# Designing a minibinder against the ferritin-like metal-binding protein YciE

Target, YciE from Prosthecobacter: MKLESLQSLYIHELQDLHSAEMQIKSALPKVIKAAASKELKEALKAHLEVTKTHVERLNDILASHDEKRESEKCKGMEGLLEECEGMLEEEGDDILRDLGIISGCQRVEHYEMAGYGNARTFAEQLGHSDDIALLTETIEEEGAADEELTSVATILLSQYDGDASDEDEEDESEAPARKKAAR

Starting binder: QSALELRIALRFLRAALTRLERSARNGEPSDDDDDVFRTAYALYEEFGGDPEFRSIFRRYDRVYRALQ

Every structure and binding effect described here, however plausible, was computed rather than measured.

## 1. F47V

F47V probably improved binding, according to the prediction. Position 47 lay in the binder's second helix, and neither phenylalanine nor valine kept a steady contact with the target. Elsewhere, binder Q1 stopped resting against target I155. These contacts did not explain the gain, although a smaller side chain may have altered how the binder's own helices settled together. The substitution was carried forward, and this mutant became the running best.

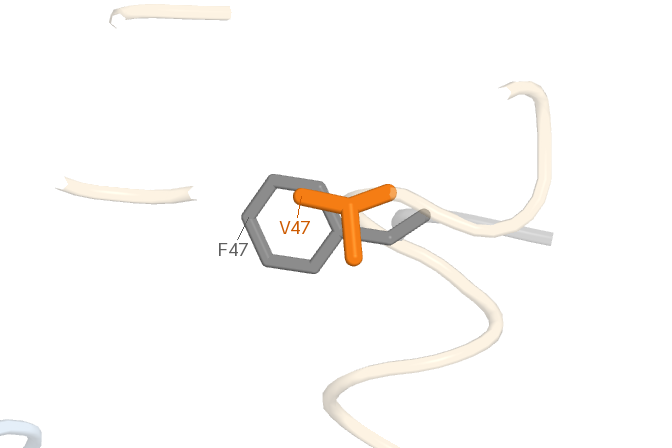
F47V, with the old side chain in gray and the new one in orange; target residues, blue in the close-ups, are too distant to appear here. Each close-up shows one of several predicted models, with close polar atoms joined by dashes; a bond that most other predictions lack is treated as absent in the text.

## 2. I56L

I56L, compared with the running best, was predicted to preserve affinity for the target. This position in the binder's third helix had no lasting contact with YciE in either form. Isoleucine and leucine are hydrophobic isomers, so the exchange presumably disturbed little. The running best was unchanged.

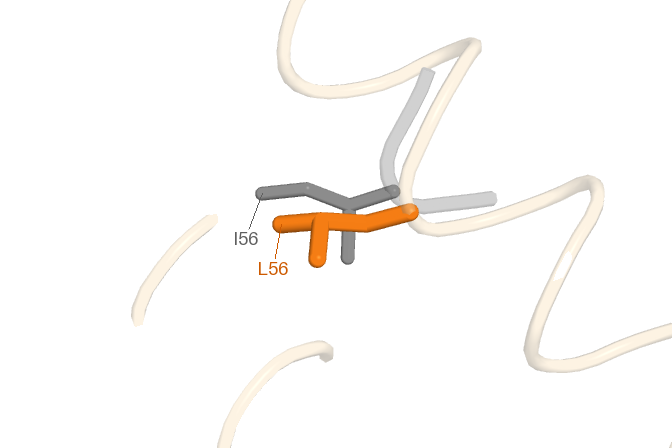
I56L, with no target residue near enough to be shown.

## 3. D35E

Benchmarked against the running best, the D35E mutant ranked about equally for predicted binding. The substitution lengthened an acidic side chain in the binder's second helix by one methylene group while keeping its charge. Neither version found a steady partner on the target, and D35 was retained.

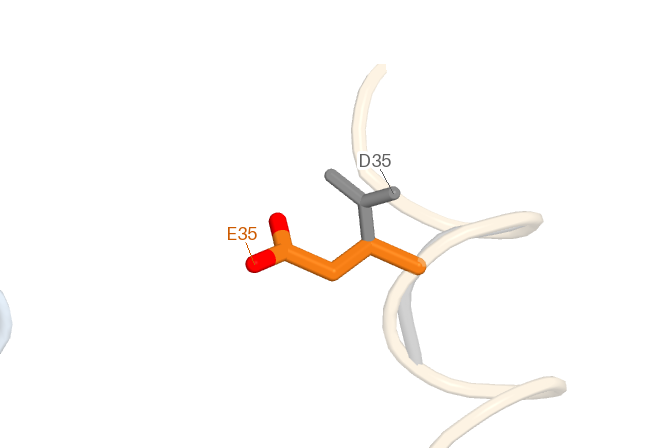
D35E, without any target residue in drawing range.

## 4. E5D

On this prediction, E5D made binding no different to speak of. Binder E5, in the first helix, had formed a salt bridge with target K38 while lying close to the like charge of target E42. The shorter aspartate lost that bridge and sat near both E39 and E42 of the target. Binder R11 also ceased to pack against target E148. The bridge from position 5 therefore seemed to contribute little overall, but the substitution offered no advantage and was not kept.

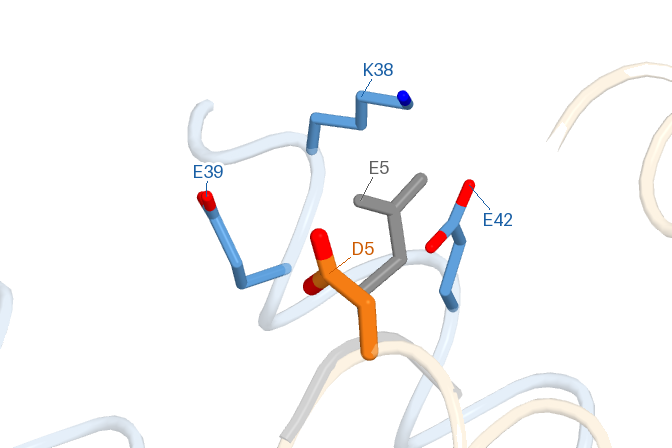
E5D beside target K38, E39 and E42.

## 5. F12K

The F12K mutant was predicted to be strongly affinity-lowering. In the binder's first helix, F12 had lain against target K45, A46 and E49. With lysine there, the complex could not be modelled with confidence, so no new contacts could be assigned.

Lysine might have looked like a partner for the glutamate, but charged residues also have hydrocarbon stems. The aromatic ring probably covered those stems and the small alanine between them, a job poorly suited to a flexible, charged chain. F12 stayed.

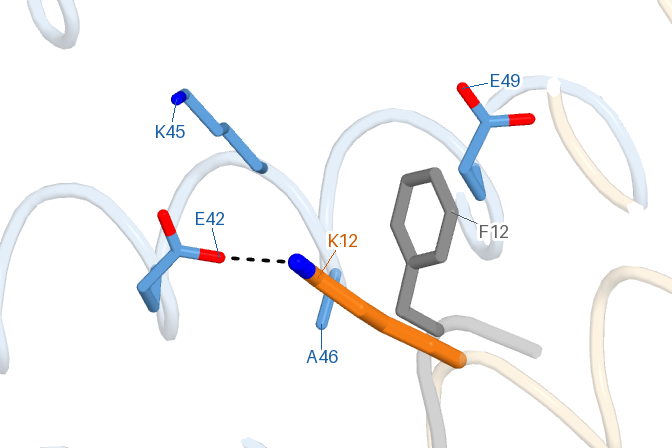
F12K with target E42, K45, A46 and E49.

## 6. V36Y

With V36Y in place, modelled binding was much weaker than for the running best. Binder V36, in the second helix, had packed against target E49. Tyrosine kept that contact and added hydrogen bonds to target E49 and K52.

The losses appeared along the binder's first helix: F12 left target K45, R19 left target T53, and R22 lost its salt bridge with target E56. The larger ring may have shifted that helix out of its seat, showing how new hydrogen bonds can accompany a poorer fit overall. Valine was retained.

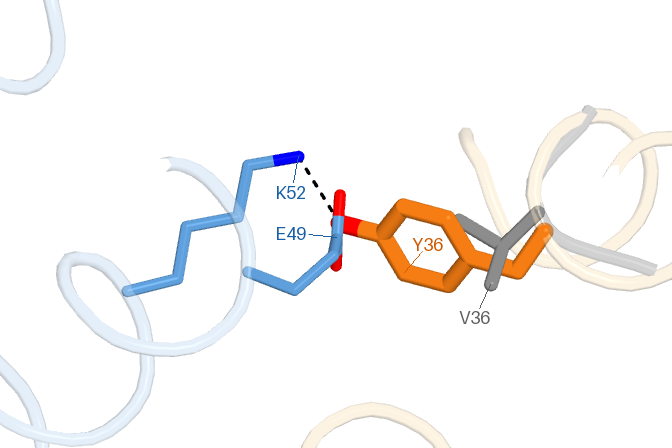
V36Y near target E49 and K52, with the old binder superimposed on the new pose.

## 7. L4N

L4N probably impaired binding, as modelled. Near the start of the binder's first helix, L4 had nestled against target S151 and V152, whereas asparagine only grazed target S151 and I155. A shorter, polar side chain apparently could not replace the nonpolar contact at this end of the interface. The substitution was dropped.

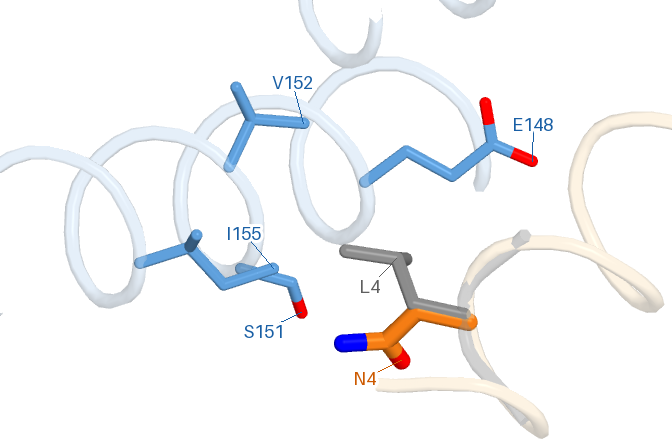
L4N opposite target E148, S151, V152 and I155.

## 8. L43Q

L43Q, compared with the running best, was predicted to reduce affinity sharply. Binder L43, in the second helix, had only brushed target E42, and glutamine made similarly faint contact with target E42 and K45.

More changed at a distance. Binder R19 gained packing against target E49 but lost it against T53, and binder R22 gained a hydrogen bond to the backbone of target E56. Binder D32 lost both its salt bridge with target K52 and its proximity to the like charge of target E49. The faint contacts at position 43 could hardly explain so large a drop; leucine may instead have supported the packing between the binder's helices. It was kept.

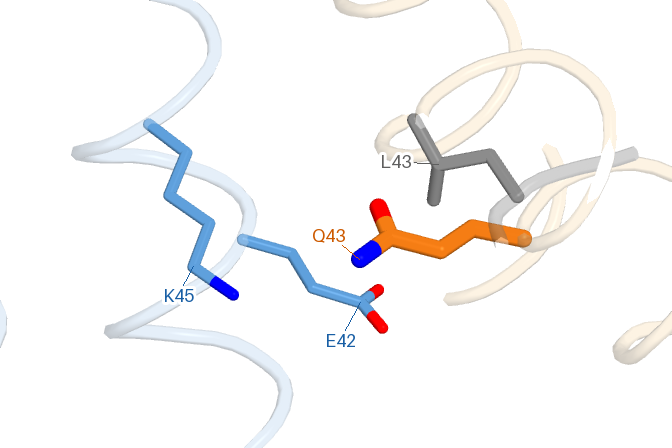
L43Q alongside target E42 and K45.

## 9. R11P

Benchmarked against the running best, the R11P mutant ranked far lower for predicted binding. From the binder's first helix, R11 had donated a hydrogen bond to the backbone of target A43, packed against target A46, A145 and E148, and formed a salt bridge with that same glutamate. The proline mutant yielded no reliable model of the complex.

Proline has neither the reach nor the charge for these interactions. It also lacks a backbone amide hydrogen and tends to distort helices, so lost contacts and damage to the fold could not be separated. R11 remained.

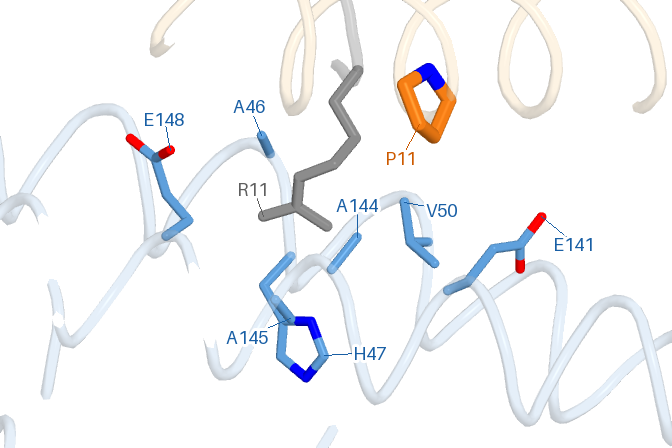
R11P with target A46, H47, V50, E141, A144, A145 and E148.

## 10. L6T

On this prediction, L6T left binding essentially unchanged. Although position 6 belonged to the binder's first helix, neither leucine nor the smaller, more polar threonine steadily touched the target. The side chain presumably pointed away from the binding face. The running best kept its leucine.

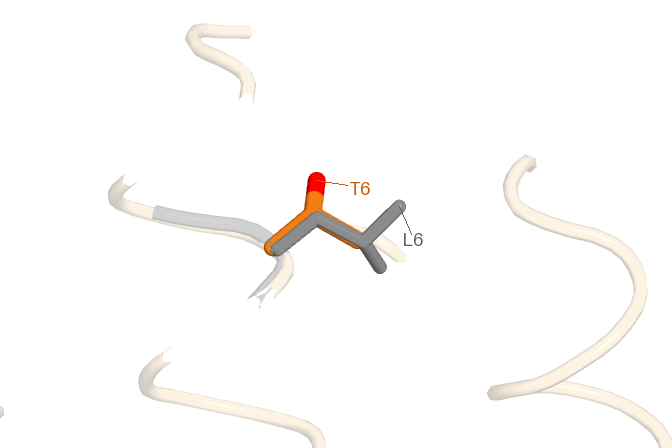
L6T, with no target residue close enough to draw.

## 11. R22Q

The R22Q mutant was classed by the prediction as affinity-lowering. Toward the end of the binder's first helix, R22 had lain against target E56 and formed salt bridges with target E56 and D60. Neutral glutamine kept the packing but lost the bridges. Binder R19 also lost its bridges to target E49 and E56, while binder T18 gained contact with target T53. This acidic patch seemed to favor a long, positive side chain at position 22, and arginine was retained.

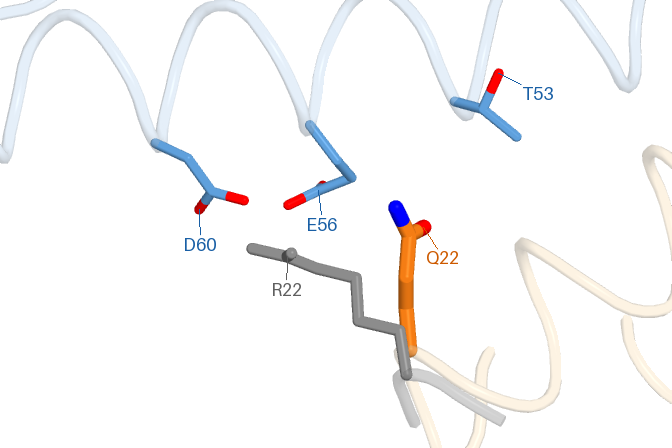
R22Q facing target T53, E56 and D60.

## 12. A15R

With A15R in place, predicted binding was far weaker than for the running best. Binder A15, midway along the first helix, had fitted against target E49 and V50. No dependable placement emerged for the arginine mutant. Despite the neighboring glutamate, there was probably too little room for a long side chain where the two proteins approached so closely. Alanine stayed.

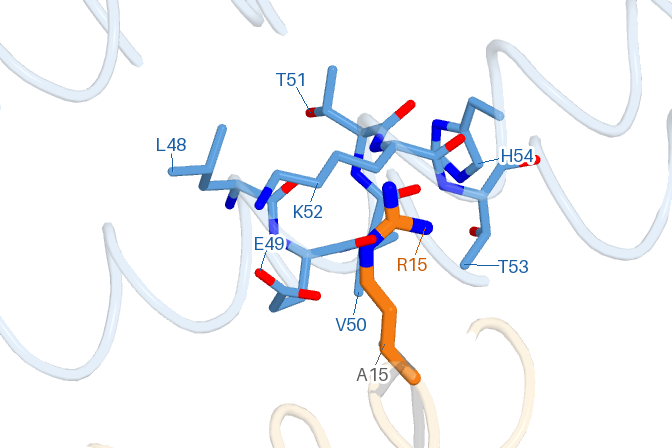
A15R superimposed on the earlier design's pose, among target residues L48 through H54.

## 13. R11H

R11H probably impaired binding severely, judging by the computed result. Histidine in the binder's first helix still touched target A46 and hydrogen-bonded to target E148. It lacked arginine's salt bridge, its hydrogen bond to the backbone of target A43, and its packing against target A145 and E148.

Binder E5 gained contact with target E39, and binder R7 a hydrogen bond to target S151. Farther along, binder A15 lost target V50, and binder R19 lost target T53 and its bridge to E56. Histidine is shorter and usually neutral, so this result, like the proline one, suggested a need for arginine's reach and charge. The substitution was discarded.

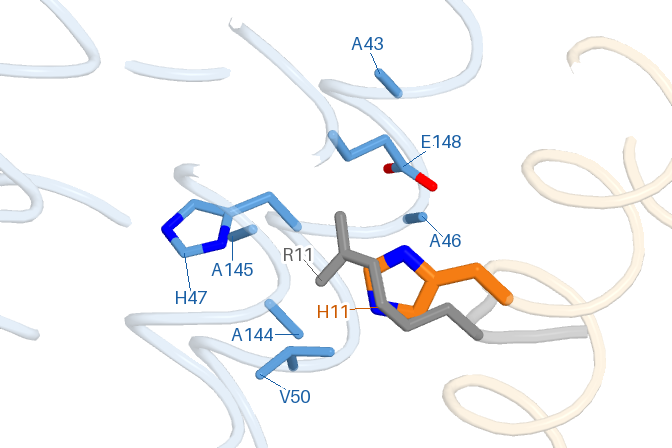
R11H with target A43, A46, H47, V50, A144, A145 and E148.

## 14. A15K

A15K, compared with the running best, was predicted to reduce affinity greatly. The snug contact of binder A15 with target E49 and V50 gave way to a complex whose arrangement was uncertain. Lysine is slimmer than arginine but still far larger than alanine, so crowding again seemed likely. Since both replacements were positive, the cost of burying a charge could also have contributed. A15 was kept.

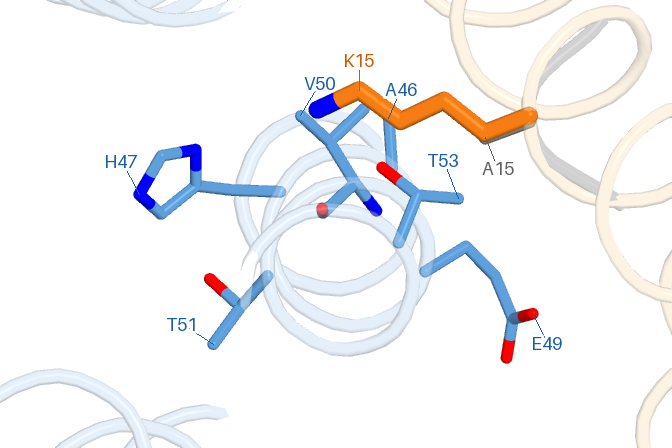
A15K overlaid on the earlier design's pose, with target A46, H47, E49, V50, T51 and T53.

## 15. R19L

Benchmarked against the running best, the R19L mutant ranked higher for predicted binding. In the binder's first helix, R19 had formed salt bridges with target E49 and E56 and packed against target K52 and T53, which placed it near the lysine's positive charge. Leucine gave up the bridges and packed against target E49, K52 and T53.

Covering the nonpolar parts of these residues without charge repulsion was apparently worth more than the salt bridges. This also suggested that the drop with R22Q came mainly from losing position 22's own bridges. R19L joined F47V in the new running best.

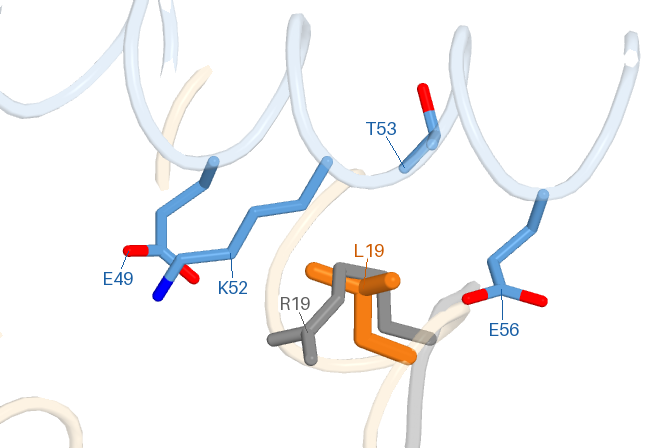
R19L against target E49, K52, T53 and E56.

## 16. N26L

On this prediction, N26L made no appreciable difference to binding. At the end of the binder's first helix, neither asparagine nor leucine held a contact with YciE. Added hydrophobicity presumably had no target surface to cover, and the substitution was not kept.

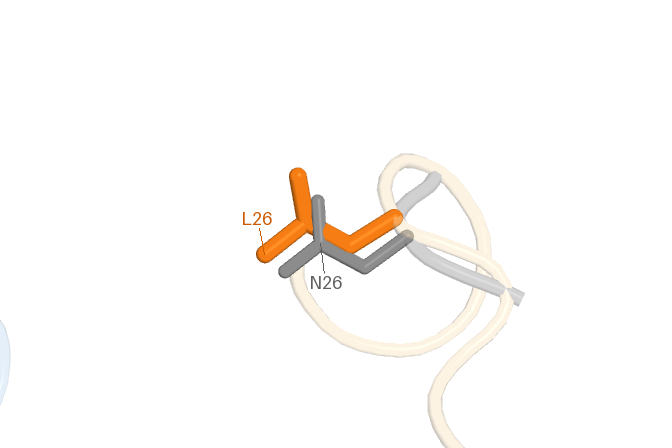
N26L, with no target residue near enough to appear.

## What the predictions favored for this target

The best design overall was F47V/R19L, which had a confidently modelled interface and was predicted to bind better than the starting binder.

Final binder: QSALELRIALRFLRAALTLLERSARNGEPSDDDDDVFRTAYALYEEVGGDPEFRSIFRRYDRVYRALQ

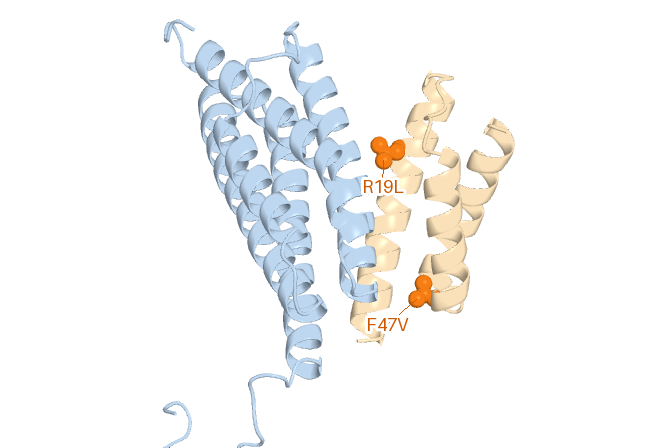
The whole final complex, with the target in pale blue, the binder in pale orange and the substituted side chains as orange spheres.

The binder's first helix carried most of the interface. The predictions favored nonpolar side chains of fitting size along it: L4 by target S151, aromatic F12 over target K45, A46 and E49, small A15 against target E49 and V50, and L19 across target E49, K52 and T53. Binder I8 also packed against target E42, A43 and E148, though it was never varied. Arginine was favored at binder position 11, paired with target E148, and at 22, paired with target E56 and D60.

In the binder's second helix, the predictions preferred compact V36, hydrophobic L43 and, for reasons the contacts left open, V47. The substitutions tried at binder positions 5, 6, 26, 35 and 56 mattered little. The changes to avoid were polar replacements at 4 and 43, lysine at 12, long charged chains at 15, a bulky ring at 36, and removal of the arginine at 11 or 22. Although this face of YciE was rich in acidic residues, the predictions favored positive charge only at particular sites, with close nonpolar packing between them.